# A nanobody against DNA polymerase III subunit delta

The target is DNA polymerase III subunit delta from Alphaproteobacteria, possibly a single domain of it.

Target sequence: MSELFSLVAELRRPRLLIRAARAGLQEYNRNRDLKRLTRLADAPSPDRALRLLIEEEARIEATRKAGEAGYSLSRHIELLIAMMGELRLLPRPNGA

Starting nanobody, numbered sequentially along the chain: QVQLQESGGGLVQAGGSLTLSCAVSGLTPLIVAFGWFRQAPGKEREFVAAIKVVGGSTYYTDSVKGRFTISRDNAKNTVFLQMNSLKPEDTAVYYCAAAEPFGGGGVRDPEEYDYWGQGTQVTVSS

All structures and outcomes here come from computer prediction, and nothing has been measured in a laboratory.

## Round 1: G103I

The binder's G103, in CDR3, grazes target L11, R12, R13, I18 and R22. Isoleucine is predicted to be tolerated, and the starting design remains the current lead. I103 only brushes target A9, L11 and R12, so its added bulk probably buries little surface.

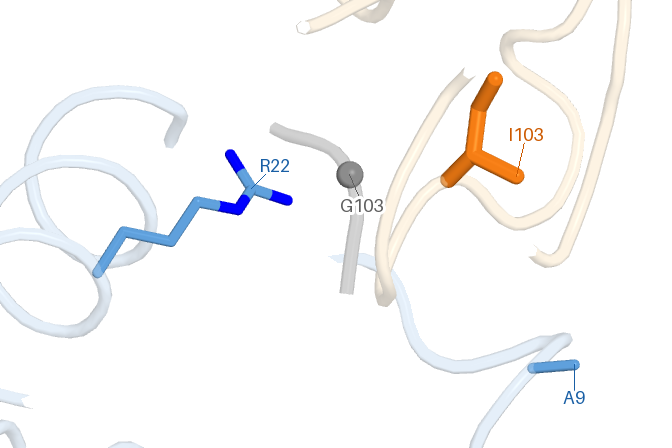
G103I near target A9 and R22, with the old side chain gray, the new one orange and target residues blue. Here and below, any dashes link polar atoms that lie close in one sampled model; the text goes by what most predictions agree on, which may be fewer bonds.

## Round 2: P101L and D114E

In CDR3, P101 rests on target V8 and L87 and makes a backbone hydrogen bond to R22, while D114 forms a salt bridge with R22. Predicted affinity is about the same after both replacements, and neither is kept. The binder shifts, bringing L101 against target V8, A9 and M84, and E114 preserves the bridge. Similar contacts seem to substitute for the old ones.

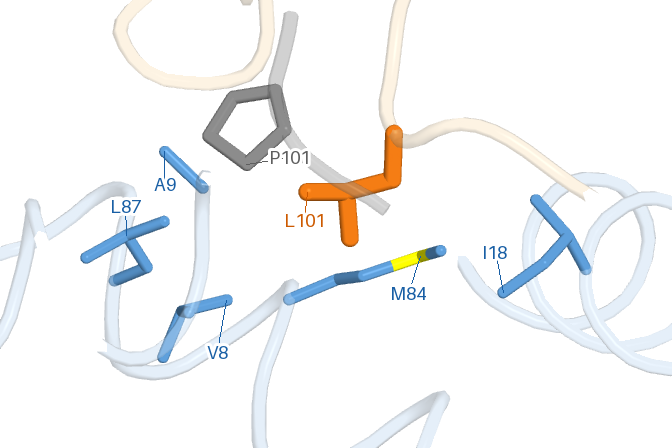
P101L with target V8, A9, I18, M84 and L87.

## Round 3: V54I

V54, in CDR2, lies against target F5 and A9. The slightly larger isoleucine is expected to leave affinity essentially unchanged, so valine stays. I54 retains only F5, suggesting that extra bulk has little to fill here.

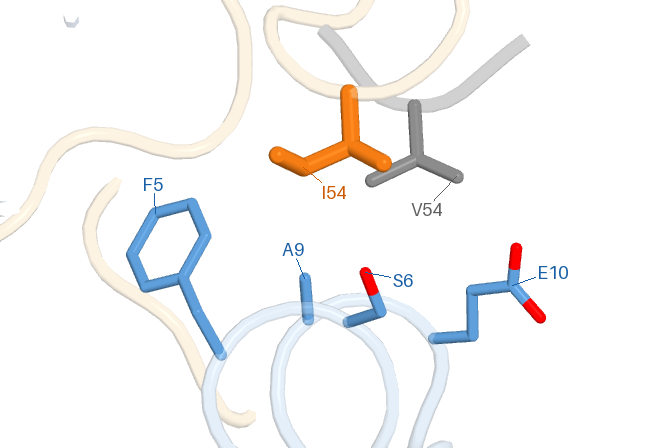
V54I with target F5, S6, A9 and E10.

## Round 4: P29Y and D114I

P29, in CDR1, has only marginal contact with target R92, and binder D114 pairs with target R22. These replacements are predicted to strengthen binding, and the variant becomes the current lead. Y29 packs against target R92 and P93. I114 has no steady partner, but binder F102 and G103 gain backbone hydrogen bonds to target R22 and R13. The ring's broad surface plausibly helps, although the two effects cannot be separated.

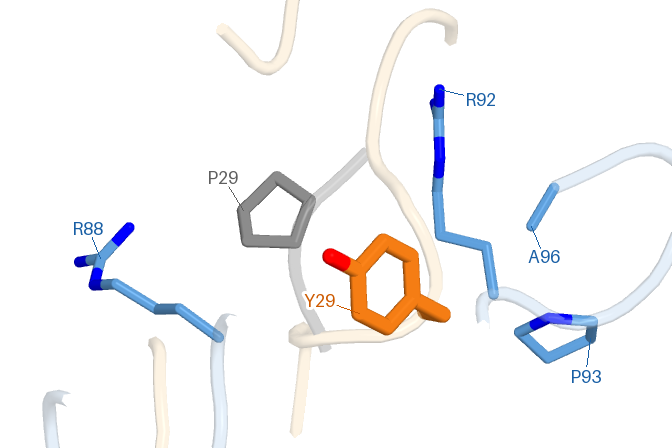
P29Y with target R88, R92, P93 and A96, the old binder overlaid on the new pose.

## Round 5: G105W and E111D

In CDR3, G105 makes a backbone hydrogen bond to target R12, and E111 forms salt bridges with R15 and R19. Predicted affinity is lower, and the pair is dropped. W105 lies on target R15 and I18, and D111 keeps the bridges. However, the backbone bonds gained in round 4 disappear, as does the bridge from binder K52 to target E10. Either replacement may disturb the loop.

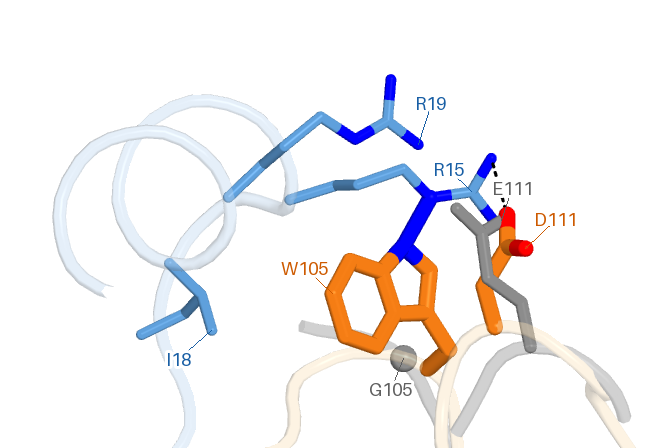
E111D and G105W with target R15, I18 and R19.

## Round 6: E111Q

This replacement removes the charge with which binder E111 engages target R15 and R19, while keeping its shape. It is predicted to be severely damaging and is discarded. No reliable binding pose emerges. Because glutamine has much the same reach, the charge is probably what matters on this arginine-rich helix.

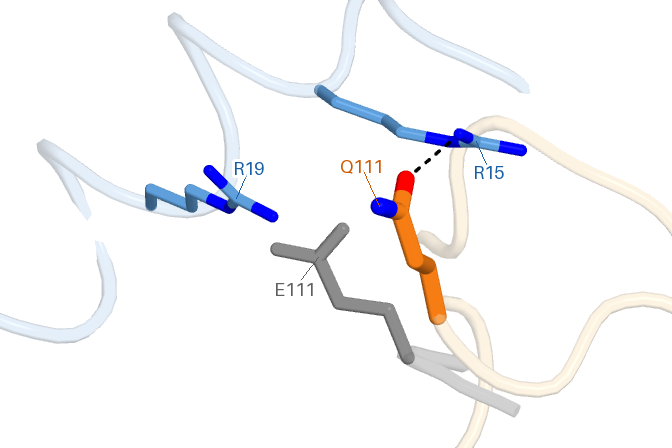
E111Q with target R15 and R19.

## Round 7: Y29P and E111D

Binder Y29, which covers target R92 and P93, reverts to proline, and E111, paired with R15 and R19, is shortened. The combination is expected to reduce affinity sharply, so the current lead stands. The complex cannot be modelled with confidence. Aspartate still allowed a pose in round 5, hinting that the missing ring contributes.

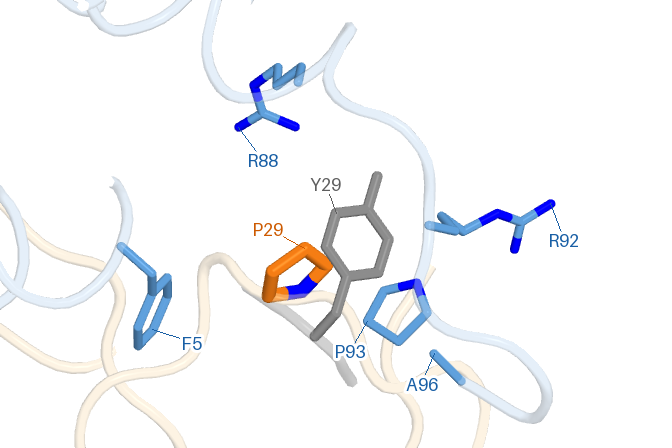
Y29P with target F5, R88, R92, P93 and A96, the variant overlaid on the earlier design's pose.

## Round 8: G105F

Binder G105, with its backbone bond to target R12, is now replaced alone. Phenylalanine is predicted to be advantageous and joins the current lead. F105 packs against target R15, I18 and R19, and binder E111 and E112 gain backbone hydrogen bonds to target R22. Arginine has a flat head and a hydrocarbon stem, both good partners for a ring, which likely outweighs a few contacts lost elsewhere.

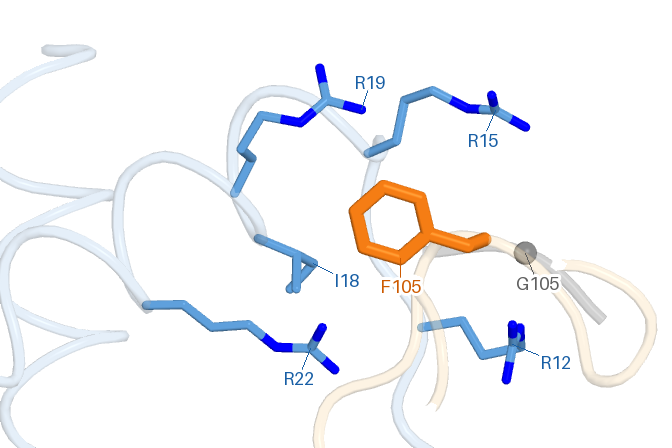
G105F with target R12, R15, I18, R19 and R22.

## Round 9: F105S and I114E

Binder F105 covers target R15, I18 and R19, and I114 now leans on R22. With both made polar, predicted affinity is far lower, and neither change is kept. S105 hydrogen-bonds to target R15 and E114 pairs with R22, but binder G103 loses its backbone bonds to target L11 and R13. The new polar links apparently cannot make up for the lost packing and backbone pairing.

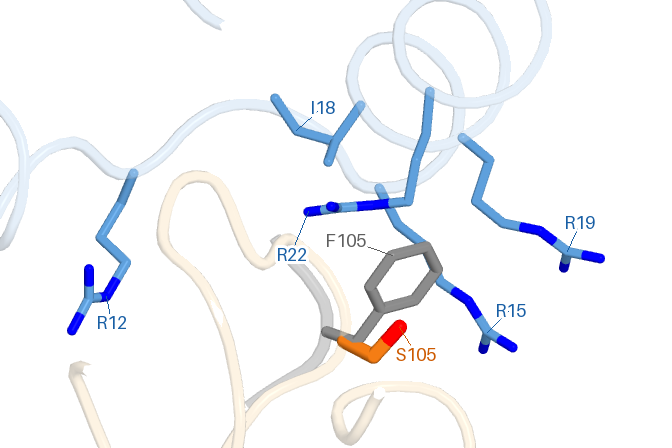
F105S with target R12, R15, I18, R19 and R22.

## Round 10: G106E and E111D

G106, in CDR3, skims target R12, while binder E111 bridges to R19 and makes a backbone bond to R22. The replacements are predicted to weaken binding greatly and are set aside. Neither new residue finds a stable partner, and binder F105 leaves target R15 and I18. Acidic groups probably need precise placement, even among arginines.

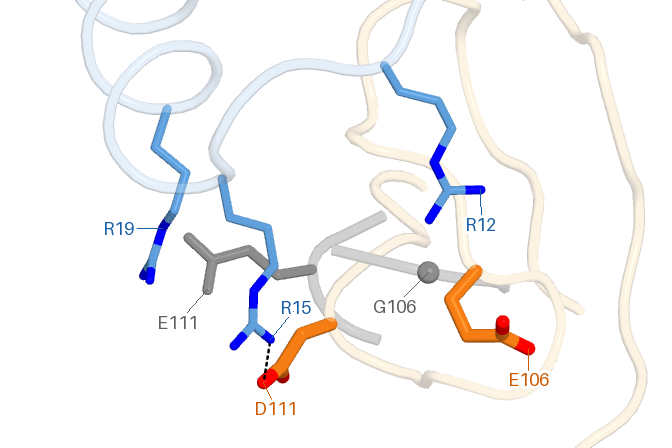
E111D and G106E with target R12, R15 and R19.

## Round 11: P101V and G103W

Binder P101 now contacts target F5, V8, A9 and L87, and G103 pairs its backbone with those of L11 and R13. The two replacements are expected to enhance affinity, and both enter the current lead. V101 holds target V8 and L87. W103 keeps the backbone pairing, packs against E10 and R12, and hydrogen-bonds to the backbone of A9. In CDR1, L27 and T28 also gain contacts. Tryptophan offers a broad face and a hydrogen-bond donor, both absent from the isoleucine of round 1, though valine may share the credit.

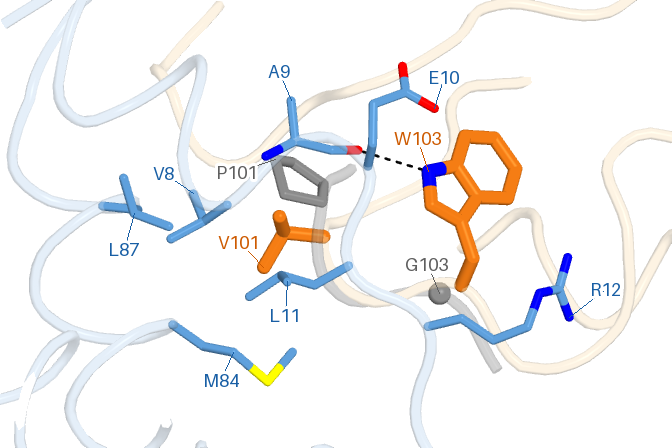
G103W and P101V with target V8, A9, E10, L11, R12, M84 and L87.

## Round 12: Y29H

Binder Y29 now sits among target M1, F5, L90, P91 and R92, pairing backbones with L90. Histidine is predicted to be highly damaging, so tyrosine stays. H29 reaches target L87, L90 and R92 but loses the other contacts, and binder L27 lets go of R92. The smaller, more polar ring seems unable to hold this region together.

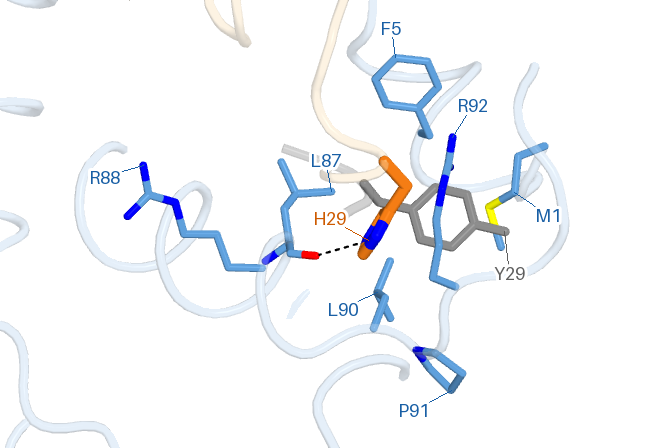
Y29H with target M1, F5, L87, R88, L90, P91 and R92.

## Round 13: L27P and F105Y

Binder L27 packs against target R92 and pairs with its backbone, while F105 rests on R15 and R19. Predicted affinity is much lower, leaving the current lead in place. P27 has no lasting contact, and Y105 merely grazes target R12. Proline lacks a backbone NH and tyrosine adds a polar tip, so either could be responsible.

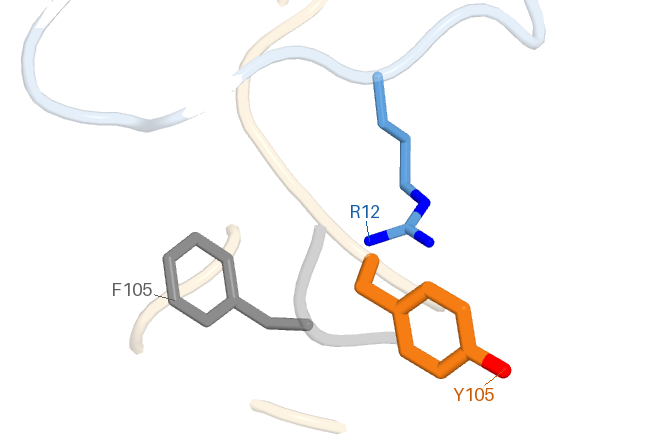
F105Y with target R12, the old binder overlaid on the new pose.

## Round 14: L27E and Y29F

Binder L27 holds target R92, and Y29 spans M1, F5 and L90 to R92. This pair is expected to reduce affinity greatly and is dropped. The binder changes position, leaving F29 against target R88 and E27 just within reach of it. CDR1's backbone pairing is gone, perhaps through the new charge, the missing hydroxyl or both.

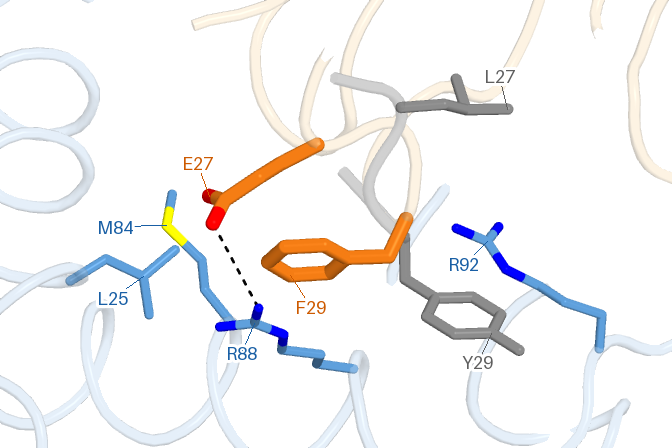
Y29F and L27E with target L25, M84, R88 and R92, the old binder overlaid on the new pose.

## Round 15: Y29P and F105Y

Binder Y29 lies between target F5 and the loop around L90, and F105 covers R15 and R19. Replacing both is predicted to weaken binding severely, and the current lead is retained. P29 touches only target R88 and R92, while Y105 keeps R15 and makes a backbone bond to R12 but loses R19. Reduced packing at both sites is a likely cause.

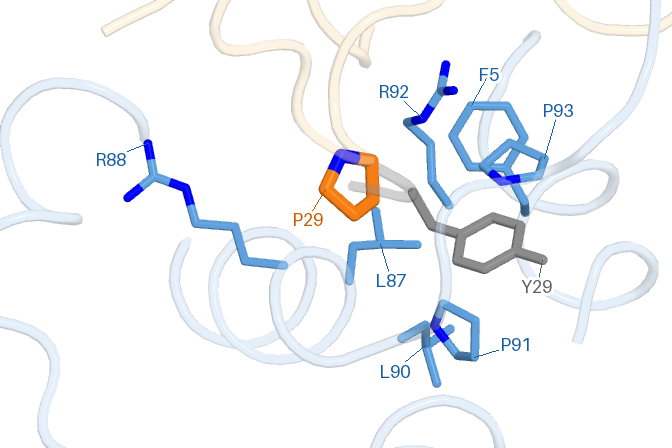
Y29P with target F5, L87, R88, L90, P91, R92 and P93.

## Round 16: Y29W and G104D

Binder Y29 engages both ends of the target chain, and G104, in CDR3, makes a backbone hydrogen bond to target R15. Predicted affinity is far lower, so neither replacement is adopted. Yet W29 packs widely, on target F5, L90 to P93 and A96, and D104 engages R12, P14 and R15. Binder F105 does lose target R19, but the contacts do not readily explain so large a drop.

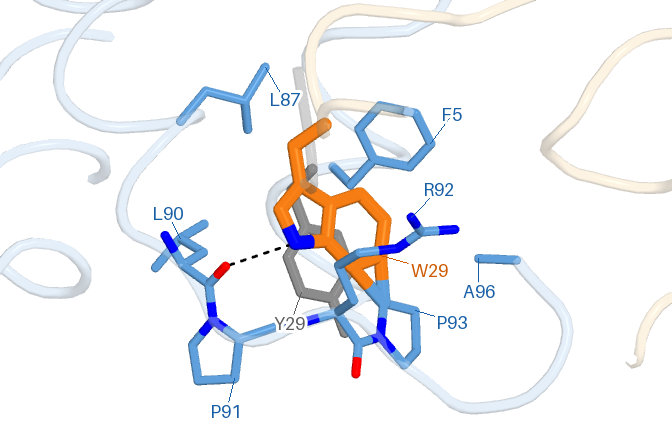
Y29W with target F5, L87, L90, P91, R92, P93 and A96.

## Round 17: T28S and E111N

Binder T28 rests against target R88 and L90, and E111 engages R19 and R22. The changes are predicted to be very damaging and are discarded. S28 hardly reaches target R88, N111 simply lies against R15, and binder L27 and Y29 lose their backbone pairing. The missing charge fits round 6, though the missing methyl may also count.

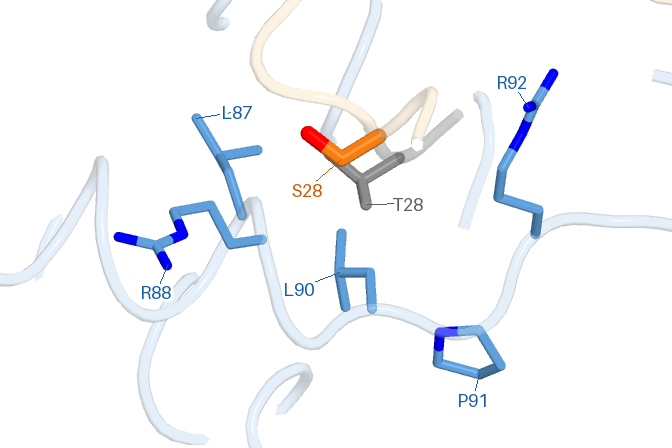
T28S with target L87, R88, L90, P91 and R92.

## Round 18: I114L

Binder I114, which leans on target R22, is exchanged for its isomer. Leucine is expected to reduce affinity steeply, so isoleucine remains. L114 still touches target R22, but binder G104, F105 and E111 lose links to R15, R19 and R22, respectively. Side-chain branching may influence how CDR3 sits, although the local contact does not explain the result.

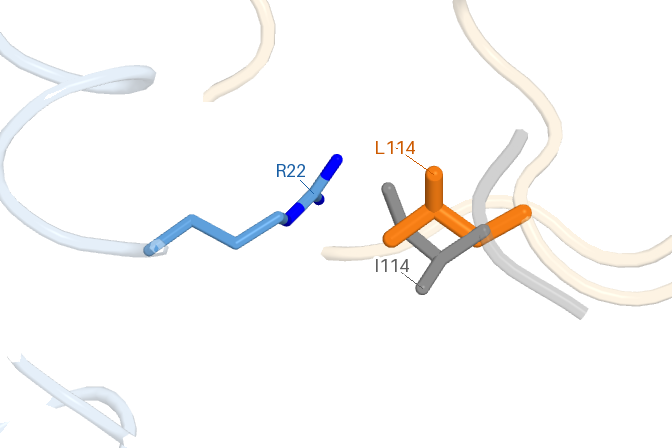
I114L with target R22.

## Round 19: Y29F and V101E

Binder Y29 packs on target M1, F5 and L90 to R92, and V101 on V8 and L87. Together the replacements are predicted to weaken binding drastically, and the current lead stands. No dependable pose is found. Burying a charge against nonpolar residues is probably costly, but the lost tyrosine hydroxyl may contribute too.

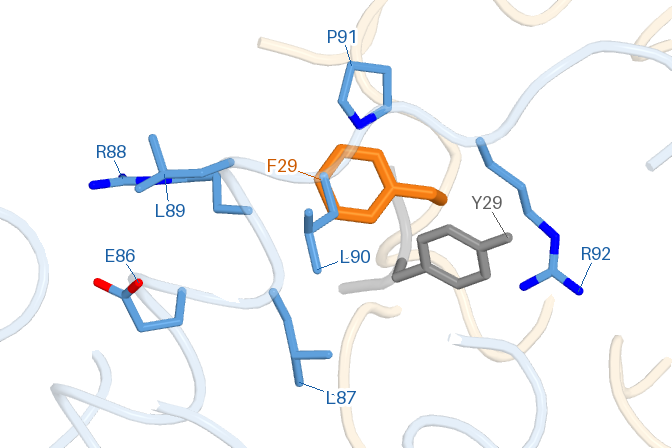
Y29F with target E86, L87, R88, L89, L90, P91 and R92, the variant overlaid on the earlier design's pose.

## The final design

The best design is that of round 11, carrying P29Y, P101V, G103W, G105F and D114I. Its interface is modelled with confidence, and its predicted affinity is far higher than at the start.

Final sequence: QVQLQESGGGLVQAGGSLTLSCAVSGLTYLIVAFGWFRQAPGKEREFVAAIKVVGGSTYYTDSVKGRFTISRDNAKNTVFLQMNSLKPEDTAVYYCAAAEVFWGFGVRDPEEYIYWGQGTQVTVSS

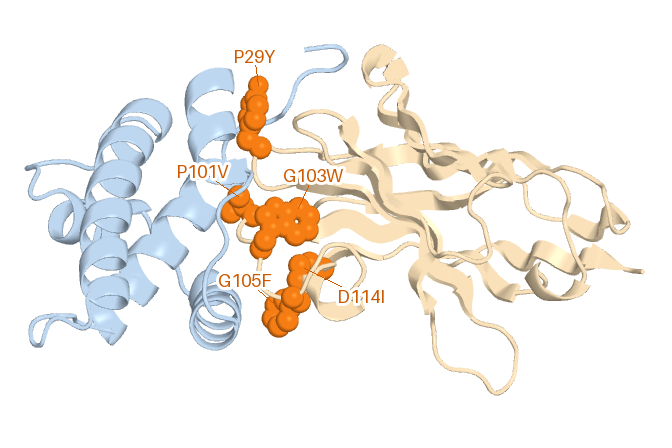
The final complex, with the target pale blue, the binder pale orange and side chains that differ from the start as orange spheres.

## What this target wants

The predictions favor nonpolar cover for the target's patch of F5, V8, A9, L11, L80, M83, M84 and L87, supplied by binder L30, V32, V53, V54, V101 and F102. Beside it, they favor tyrosine at binder position 29, with L27 and T28 helping to hold the target's L90 to R92 loop.

Along the target's arginine-rich stretch, the favored arrangement has tryptophan at binder position 103 against R12, phenylalanine at 105 over R15 and R19, glutamate at 111 paired with R19, and isoleucine at 114 beside R22. Backbone pairing with target L11 and R13 accompanies this packing.

The clearest replacements to avoid are Y29H, E111Q and I114L, each predicted to be very damaging alone. Aspartate at 111, other residues at 29 or 105, and new acids at 27, 101, 104 or 106 also appear unfavorable, though only tested in pairs. Overall, the predictions favor well-fitted rings and a precisely placed glutamate over simply adding negative charge.